# Reading an antibody interface on an MnmA-like domain, one mutation at a time

The target is the tRNA-specific 2-thiouridylase MnmA-like central domain-containing protein from Cloacibacterium; the sequence used here may be one domain of it. MnmA enzymes help place sulfur on a uridine of certain tRNAs.

Target sequence: MNQKGQIVEILSSSLIYKSDILSNLSTETDFLSASQKRQYSLFDGILVGEHEGWTNFRLGQRKGINVGGKKKPLYVIGINKKENRIFVGEGIDHPGLFIKVVAIDKNEGLVYTNISTLENNTPVEVKIELENQTFIALFFEFKNYIFLKFDQLFRIDLFNHKLSIHYKNTMLLNIFIP

The binder is an antibody Fv, a heavy variable domain (H:) paired with a light one (L:). Residues are numbered sequentially along each chain, not by an antibody scheme.

Starting design: VH: QVQLTESGPGLVAPSQSLSITCTVSGFPLPPWDMHWVRQPPGKGLEWLVVINTAEQKTYNSALKSRLSISKDNSKSQVFLKMNSLQTDDTAMYYCARGWSLQYWGQGTTLTVSS VL: DIELTQSPATLSVTPGDSVSLSCRASQSVKKLLHWYQQKSHESPRLLIKYADDLNSGIPSRFSGSGSGTDFTLSINSVETEDFGMYFCQQSYSDAYTFGGGTKLEIK

Here is the predicted structure of the unmutated complex.
């Protein structure tokens, strides 16, 4: 299982971060596009080291990135499993660490309580497993997806955790975000 | 510990330009929408402009031709510029953060007078 | 632009009274309406967000209600510190607007 792979640094100034669109989202396609995780390539960044296999890393991870000579800590911002590459960004404020729109696929066996009564643009509370903070998002439901558009940029390390959606202190949905 | 502080020239002659700065601390600038709002003496609040987390900008439609907004994330600063000032641009100018404008600066007074 | 109309313009009350302030929108803003208090020589303070969600640190005597076009801010048993200006504001449009305000003053 110790397959060596590349560590690629993406600069916070990269042009890949300049094209996001977060206003005037109206269709399911608009929201889906805004919710997609970034897919980095070798050409988006700079080779800075090697690792012992992508399975040792998770999005948002700081520990175990053995690359010296940086002014701030590096964080995992992307994983390409097929090419065995990890992508890293310098600093806790790196734009690659954040997402604004989360997509929930309705065909993933969701457990609902009262979600069918909620209109689009409804503010909801979102609680993340093991987090003390409650987050605010606008709720949108379309044919294939539910979207949460958060009032702030949201850390990508929420992936691989449970979250719950609450309205007026009533839990509507509890879901694991892969 | 969230703090917003406006600074500007105070007094400006008609037809000149305004440049004011909002300096923030206690939070990183990139994750948040940032707004400018003004209040003429003894009058209500007037929203001016927002720069969102994708750096898209929306302006008060009545003032769009005279306003611009920008930010410098590394300095934690947001900038407002307004051209062709008139005496009725005299107001307190505030910056504010977020969708529900939860945090406001203390404001900076602009007087447009000869 | 979405116009917000606040009424009454002025409300004179005695401490201990309960009051309601109205905000009406020219079109539906769903629940994306917020209430602010402004005392003399101070910055506005967020009281209620998203029509009915009490902001952290705001006394429970304040409450909000409404959806769509009609919204109400209620103060149960007004205290002397509550006198000042009250504004509503919508965030449904990318271009925000404020209401004209209601002055709450001592009778």
């Amino acid at each position: 299982m110790n397959q060596k792979g590349q560590i690629v640094e993406i600069l916070s100034s990269s042009l890949i971060y300049k094209s996001d669109i977060l206003s005037n989202l109206s269709t399911e396609t608009d929201f889906l596009s805004a919710s997609q995780k970034r897919q980095y390539s070798l050409f988006d960044g700079i080779l800075v080291g090697e690792h012992e296999g992508w399975t040792n890393f998770r999005l948002g991870q700081r520990k175990g990135i053995n690359v010296g000579g940086k002014k701030k800590p590096l964080y995992v911002i992307g994983i390409n499993k097929k090419e065995n590459r990890i992508f890293v960004g310098e600093g806790i404020d790196h734009p690659g660490l954040f997402i604004k729109v989360v997509a929930i696929d309705k065909n993933e066996g969701l457990v609902y309580t009262n979600i069918s009564t909620l209109e689009n643009n409804t503010p909801v509370e979102v609680k993340i497993e093991l987090e003390n903070q409650t987050f605010i998002a606008l709720f949108f439901e379309f044919k294939n997806y539910i979207f949460l558009k958060f009032d702030q940029l949201f850390r990508i390390d929420l992936f691989n955790h449970k979250l719950s959606i609450h309205y007026k202190n009533t839990m509507l949905l509890n879901i694991f975000i892969p | 510990q969230v703090q917003l502080t406006e600074s500007g020239p105070g007094l400006v002659a008609p037809s000149q330009s305004l440049s004011i700065t909002c300096t923030v601390s206690g939070f990183p600038l990139p994750p948040w929408d940032m707004h400018w709002v003004r209040q003429p003496p003894g009058k209500g609040l007037e929203w001016l402009v927002v720069i969102n987390t994708a750096e898209q900008k929306t302006y008060n439609s009545a003032l769009k031709s005279r306003l611009s907004i920008s930010k410098d994330n590394s300095k934690s600063q947001v900038f407002l510029k307004m051209n062709s000032l008139q005496t009725d641009d005299t107001a307190m100018y505030y910056c504010a953060r977020g969708w529900s404008l939860q945090y406001w600066g203390q404001g900076t007074t602009l007087t447009v007078s000869s | 632009d979405i116009e917000l109309t606040q009424s009454p313009a002025t409300l004179s009350v005695t401490p201990g009274d309960s009051v309601s302030l109205s905000c009406r929108a020219s079109q539906s803003v769903k629940k994306l309406l917020h209430w602010y208090q402004q005392k003399s020589h101070e910055s506005p303070r967020l009281l209620i967000k998203y029509a009915d969600d009490l902001n952290s640190g705001i006394p429970s005597r304040f409450s909000g209600s409404g959806s769509g076009t009609d919204f109400t801010l209620s103060i149960n048993s007004v205290e002397t510190e509550d006198f000042g200006m009250y504004f509503c504001q919508q965030s449904y449009s990318d271009a925000y607007t404020f209401g004209g305000g209601t002055k709450l003053e001592i009778k």

Every structure and every verdict below is computed by prediction; none has been measured.

## How the starting design sits

In the starting model, the heavy chain covers a patch of target loops and a short helix. In CDR-H1, H:P31 packs against target L153 and pairs with it backbone to backbone, H:W32 lies on target Q152, and H:D33 forms a salt bridge with target K100. In CDR-H2, H:T53 touches target L153, H:A54 rests on target D20 and L22, and H:Q56 hydrogen-bonds around target L22 and S23. H:W99, in CDR-H3, has the widest reach: target K100, L138, K149, F150 and D151.

The light chain leans on the target's strands. L:Y50 packs on target P123 and I136, and L:L32 on target L138. Charges surround this greasy center: L:K30 pairs with target E119 and L:D52 with target K168, while L:K31 sits near target K168 and L:D53 near target E125, both like-charge neighbors.

Each step below starts from the reference, meaning the best design so far.

## Step 1: H:P31→S and L:Y50→R

Two mutations come together. H:P31 packs on target L153 and shares a backbone hydrogen bond with it; L:Y50 lies across target P123 and I136. Serine is small and polar, arginine long and charged.

The pair is expected to reduce affinity greatly, and the reference stays as it was. The model no longer places either residue reliably on the target. Arginine's charge probably suits the nonpolar P123 and I136 poorly, but this step cannot divide the blame between the two mutations.

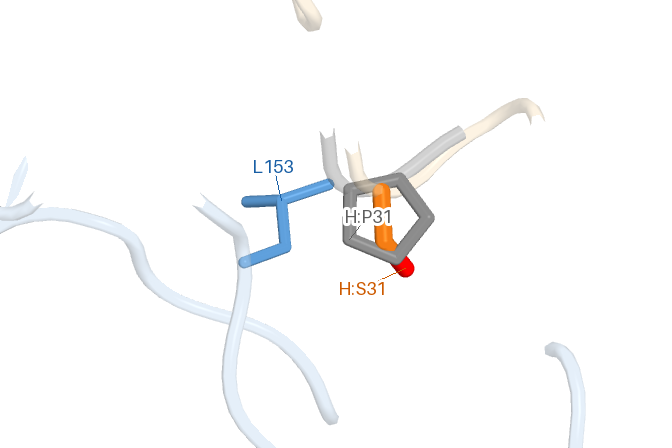
H:P31→S in close-up, with the old side chain in gray, the new one in orange and target L153 in blue. The close-ups each come from a single predicted structure, whose polar contacts are dashed; the text goes by what most predictions agree on, which may be fewer bonds.

## Step 2: L:Y92→E

L:Y92, in CDR-L3, makes only a glancing contact with target N121. The mutation swaps its aromatic ring for a shorter, negatively charged side chain.

Despite that slight contact, the change is expected to reduce affinity greatly, and it is not kept. No dependable binding arrangement emerges, so there are no new contacts to read. The added negative charge is a plausible cause, though the lost contact alone does not explain so large a drop.

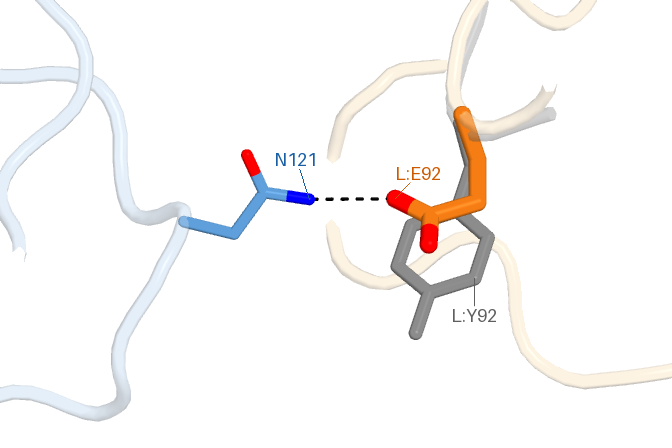
L:Y92→E in close-up, with target N121.

## Step 3: L:K30→I and L:D52→G

Here both partners of the light chain's salt bridges change. L:K30 (CDR-L1) pairs with target E119, and L:D52 (CDR-L2) with target K168. Isoleucine is greasy and uncharged; glycine has no side chain at all.

Predicted affinity falls steeply, and the reference is unchanged. The model loses its confident placement. Removing two opposite-charge pairings at once is a likely reason, but which one matters more stays open.

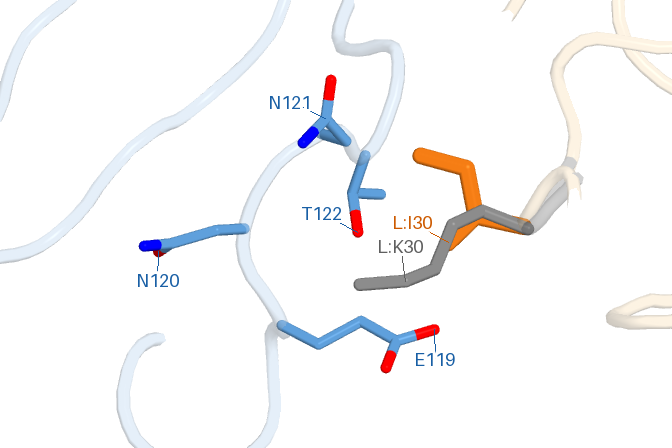
L:K30→I, the variant laid onto the earlier design's pose, with target E119, N120, N121 and T122.

## Step 4: L:D94→W

L:D94 sits in CDR-L3 and lightly touches target S23 and N24. Tryptophan replaces a small acidic side chain with a large aromatic one.

This mutation is expected to reduce affinity by a wide margin, so aspartate stays. The variant has no trustworthy pose. Tryptophan's bulk may be too much beside these small polar residues, an inference from size alone.

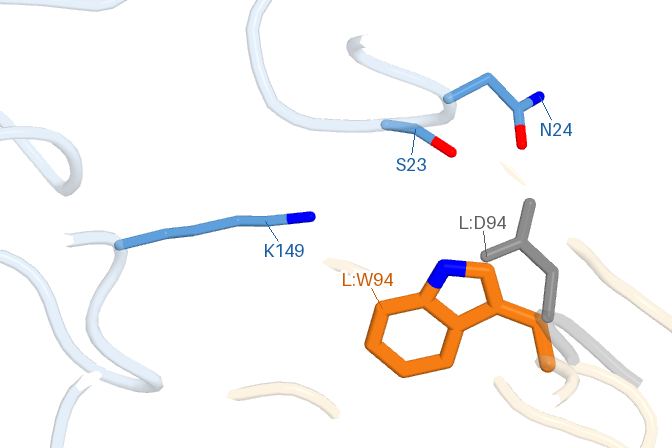
L:D94→W in close-up, with target S23, N24 and K149.

## Step 5: L:Y50→M

L:Y50 returns, this time alone. Its ring packs on target P123 and I136. Methionine is also fairly large and nonpolar, but it is flexible and has no ring.

The swap is expected to reduce affinity strongly, and the reference keeps its tyrosine. Again the model finds no reliable arrangement. Since methionine is still greasy, the lost aromatic ring is the likelier problem.

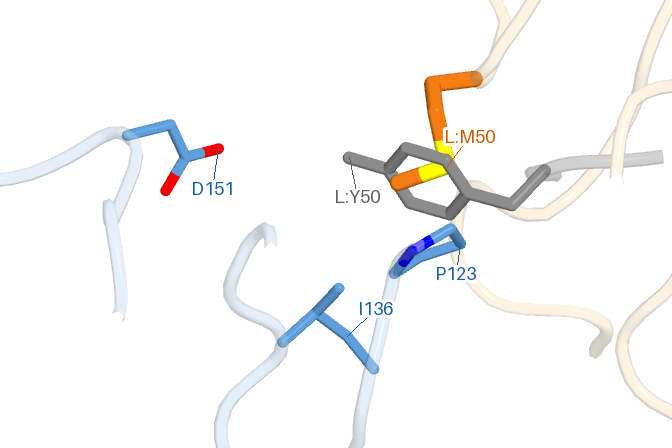
L:Y50→M in close-up, with target P123, I136 and D151.

## Step 6: H:Q102→E

H:Q102 lies in CDR-H3 but has no steady contact with the target. Glutamate is nearly the same size and adds a negative charge.

The mutation is expected to enhance affinity, and H:E102 joins the reference. The new side chain has no steady target contact either. The one recorded gain is elsewhere: L:L32 now also packs on target N121. These contacts do not explain the improvement.

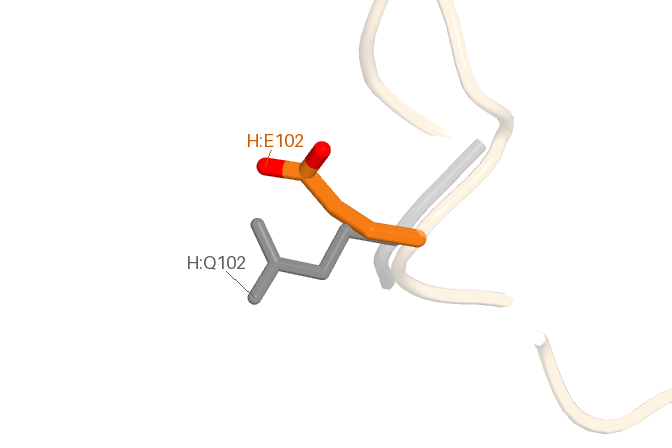
H:Q102→E in close-up; no target residue is close enough to be drawn.

## Step 7: L:D94→G

In the current reference, L:D94 does more than before: it packs on target S23 and hydrogen-bonds to the backbone of target N24. Glycine removes the side chain entirely.

The change is expected to reduce affinity, less drastically than tryptophan did in the earlier reference, and it is not adopted. Glycine holds no steady target contact, and L:L32 no longer packs on target N121. Losing the polar side chain, and its hydrogen bond, probably accounts for part of the cost.

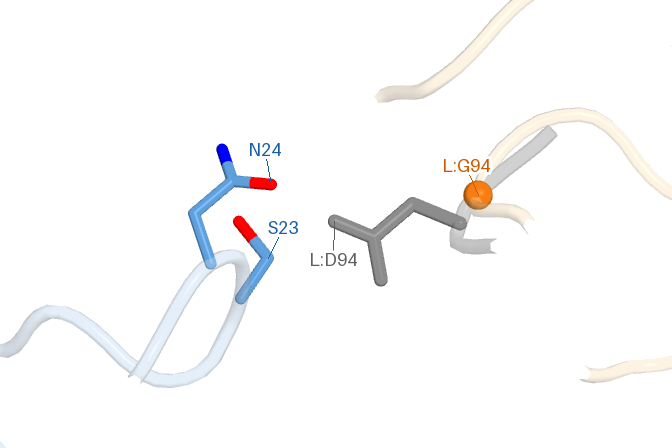
L:D94→G in close-up, with target S23 and N24.

## Step 8: L:K31→V

L:K31, in CDR-L1, sits near target K168, positive beside positive. Valine is shorter, nonpolar and uncharged.

Predicted affinity is about the same, so the reference keeps lysine. Valine packs on target P123, a sensible greasy match, and the like-charge proximity is gone. Neither change appears to bring a net benefit.

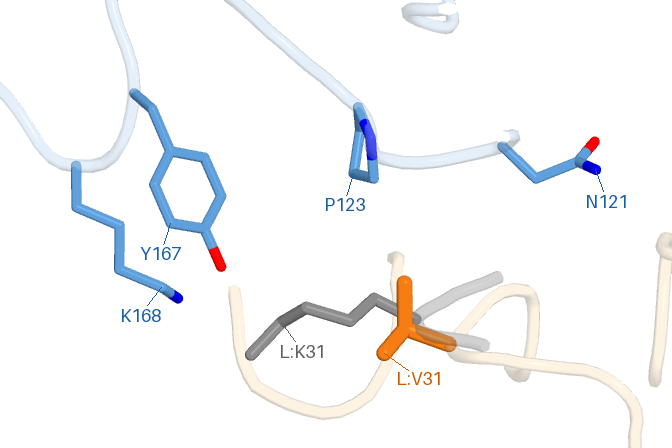
L:K31→V in close-up, with target N121, P123, Y167 and K168.

## Step 9: L:L32→F and L:D94→Y

L:L32 packs on target N121 and L138, while L:D94 contacts target S23 and hydrogen-bonds to the backbone of target N24. Both positions receive larger, aromatic side chains.

Together they are expected to reduce affinity greatly, and neither is carried forward. The model cannot settle on a placement. Added bulk is a reasonable suspect, but the two effects cannot be separated.

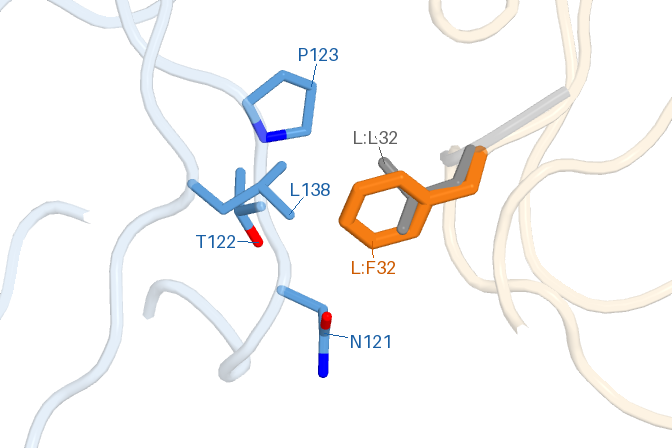
L:L32→F, the variant laid onto the earlier design's pose, with target N121, T122, P123 and L138.

## Step 10: H:P31→K

H:P31 still packs on target L153 and pairs with it through the backbone. Lysine is longer, flexible and positively charged.

This mutation is expected to enhance affinity, and H:K31 enters the reference. It keeps both the packing and the backbone hydrogen bond with target L153, and adds contact with target F98. Elsewhere, H:W32 gains target D151 and L:K30 gains a hydrogen bond to the backbone of target N120, while H:Q56 loses contacts with target I21 and L22 and L:L32 loses target N121. The longer side chain's extra reach likely helps. Proline itself is evidently not required here.

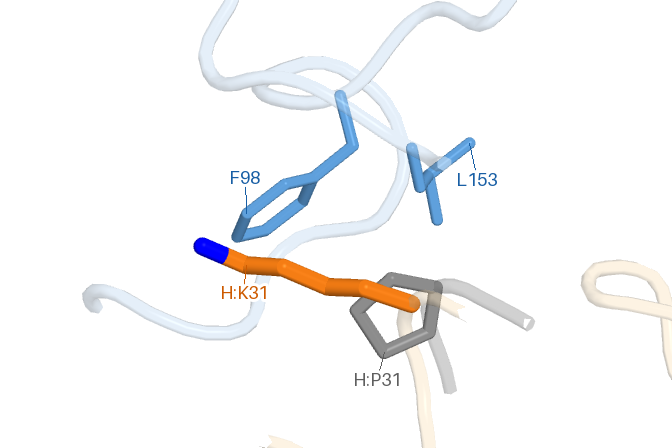
H:P31→K in close-up, with target F98 and L153.

## Step 11: H:W99→Y and L:L32→Y

H:W99 is the hub of CDR-H3, packing on target K100, L138, K149, F150 and D151. L:L32 shares target L138 with it. Tyrosine is smaller than tryptophan but larger and more polar than leucine.

The double mutation is expected to reduce affinity sharply; both original residues remain. No confident interface survives in the model. A smaller ring at H:99 may give up some of that broad packing, but the simultaneous change at L:32 prevents a firm assignment.

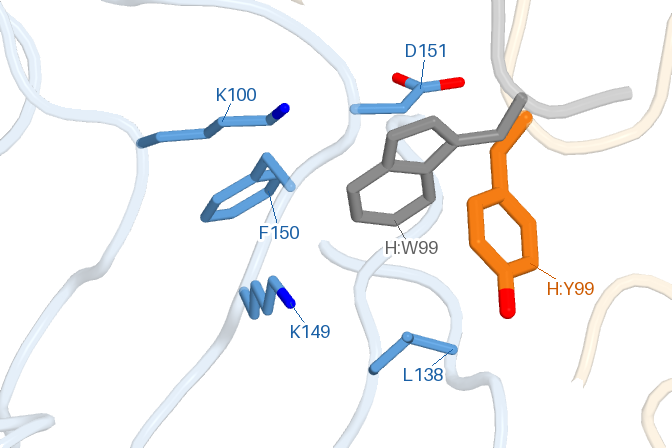
H:W99→Y in close-up, with target K100, L138, K149, F150 and D151.

## Step 12: H:T53→W and L:D52→E

H:T53 (CDR-H2) packs on target L153; L:D52 (CDR-L2) forms its salt bridge with target K168. Tryptophan is far bulkier than threonine, while glutamate keeps the charge of aspartate on a longer side chain.

Predicted affinity drops heavily, and the reference does not change. The pose is no longer dependable. Tryptophan is the bigger change in size, yet no variant here isolates it from L:D52→E.

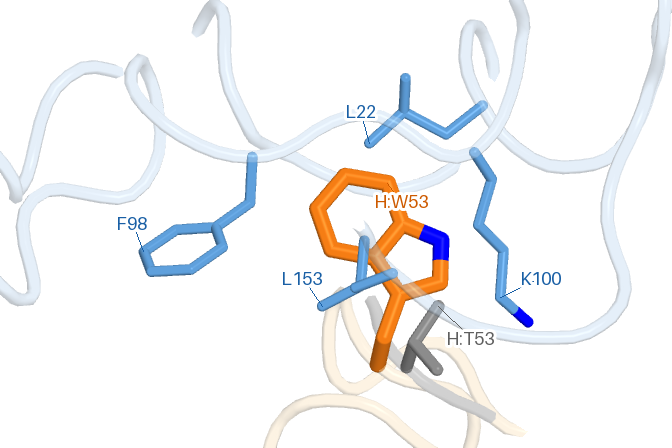
H:T53→W in close-up, with target L22, F98, K100 and L153.

## Step 13: L:Y50→M

The mutation from Step 5 is tried again, now with H:E102 and H:K31 in place. L:Y50 still packs on target P123 and I136.

It is expected to reduce affinity, though less severely than before, and tyrosine stays. This time methionine is placed clearly and touches the same two target residues. Meanwhile H:W99 loses its packing on target K100. Matching the contact partners is not enough; the missing aromatic ring again offers a likely reason.

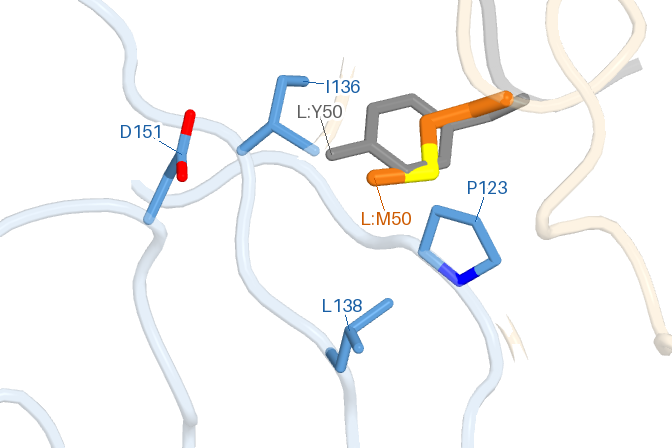
L:Y50→M in close-up in the newer reference, with target P123, I136, L138 and D151.

## Step 14: L:Y92→I

L:Y92 still only brushes target N121. Isoleucine is smaller, nonpolar and has no ring.

The result is about level with the reference, which keeps tyrosine. Isoleucine makes no steady target contact. The aromatic ring therefore seems dispensable here, which makes the charge a more likely cause of glutamate's poor showing, although that was tested in an earlier reference.

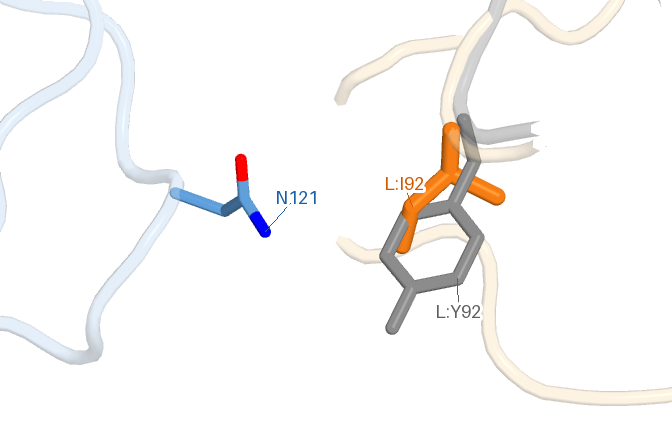
L:Y92→I in close-up, with target N121.

## Step 15: H:P30→F and L:D53→T

H:P30, in CDR-H1, just grazes target L153. L:D53, in CDR-L2, has a similarly slight contact with target I136. Phenylalanine brings a large aromatic ring; threonine removes a negative charge.

The pair is expected to enhance affinity, and both mutations join the reference. H:F30 packs on target F98 and L153, while L:T53 has no steady contact. L:K49, a framework residue, now packs on target I136, but the salt bridge between L:D52 and target K168 disappears. The new greasy contact at H:30 is a likely contributor; the share due to L:T53 is unknown.

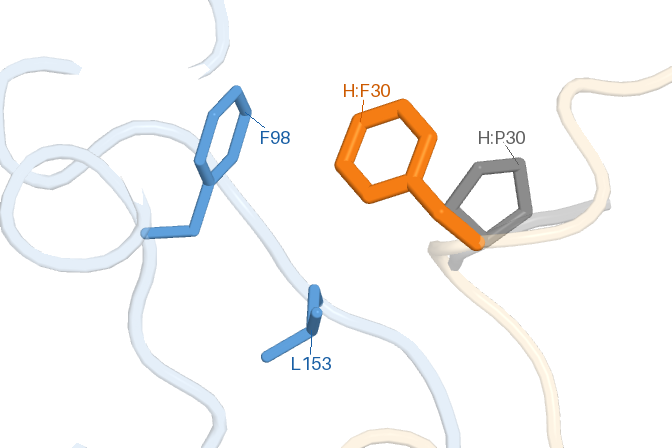
H:P30→F in close-up, with target F98 and L153.

## Step 16: L:Y50→I

L:Y50 packs on target P123 and I136, now with L:K49 also on target I136. Isoleucine is nonpolar but smaller than tyrosine, and not aromatic.

The mutation is expected to reduce affinity greatly, and it is not kept. Isoleucine reaches target P123 only, and L:K49 also loses target I136. L:K31 is no longer close to target K168. The smaller side chain probably covers too little of the greasy surface.

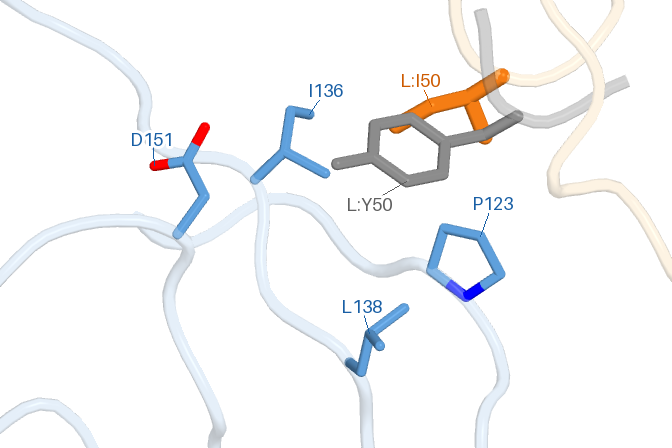
L:Y50→I in close-up, with target P123, I136, L138 and D151.

## Step 17: H:T53→P

H:T53 now hydrogen-bonds to target K100 as well as packing on target L153. Proline is nonpolar and cannot replace that side-chain hydrogen bond.

Predicted affinity is about unchanged, and threonine remains. Proline still packs on target L153, though H:F30 loses its own contact there. The hydrogen bond to target K100 seems to add little on balance.

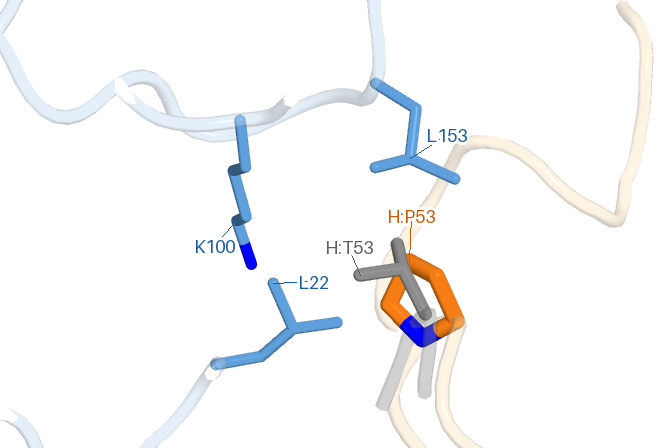
H:T53→P in close-up, with target L22, K100 and L153.

## The final design

The best design is the reference set in Step 15. It carries H:P30→F, H:P31→K, H:Q102→E and L:D53→T, and its predicted affinity is far better than that of the starting design.

Final design: VH: QVQLTESGPGLVAPSQSLSITCTVSGFPLFKWDMHWVRQPPGKGLEWLVVINTAEQKTYNSALKSRLSISKDNSKSQVFLKMNSLQTDDTAMYYCARGWSLEYWGQGTTLTVSS VL: DIELTQSPATLSVTPGDSVSLSCRASQSVKKLLHWYQQKSHESPRLLIKYADTLNSGIPSRFSGSGSGTDFTLSINSVETEDFGMYFCQQSYSDAYTFGGGTKLEIK

H:F30 and H:K31 pack together on target F98 and L153, beside the salt bridge from H:D33 to target K100. H:W99 keeps its five-residue contact, and L:Y50 keeps target P123 and I136. One oddity remains: H:E102 now lies near target D151, a like charge, so its benefit is still unexplained.

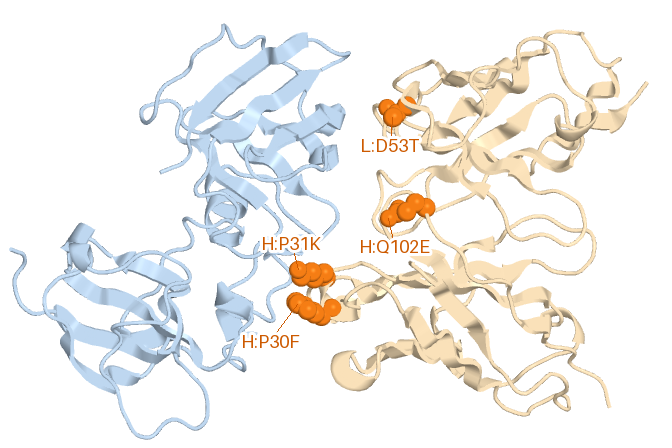
The whole final complex, target in pale blue and binder in pale orange, with the side chains that differ from the start as orange spheres.

## What this target wants from a binder

The predictions favor a greasy, aromatic core. At L:50, tyrosine over target P123 and I136 is the best-supported choice: methionine fell short in two references, isoleucine failed alone, and arginine failed alongside another change. H:W99 has the broadest contact and is worth keeping, though its only test was paired with a mutation at L:32. Leucine at L:32 is likewise the safe choice, since both aromatic replacements came with partners.

Around target F98 and L153, the predictions favor reach: lysine at H:31, and probably phenylalanine at H:30. At H:53, a small side chain serves; threonine and proline are nearly equal, while tryptophan failed in company.

At L:94, a small acidic residue facing target S23 and N24 is favored. Glycine gives up too much, and tryptophan fared far worse. L:92 tolerates a nonpolar residue but probably not a negative charge, and L:31 accepts lysine or valine.

The charged rim calls for more caution. L:K30 opposite target E119 looks worth preserving, but it was only changed together with L:D52. The salt bridge from L:D52 is absent from the best design's model, so it may not be essential. Glutamate at H:102 is favored by the outcome, without a clear reason in the contacts.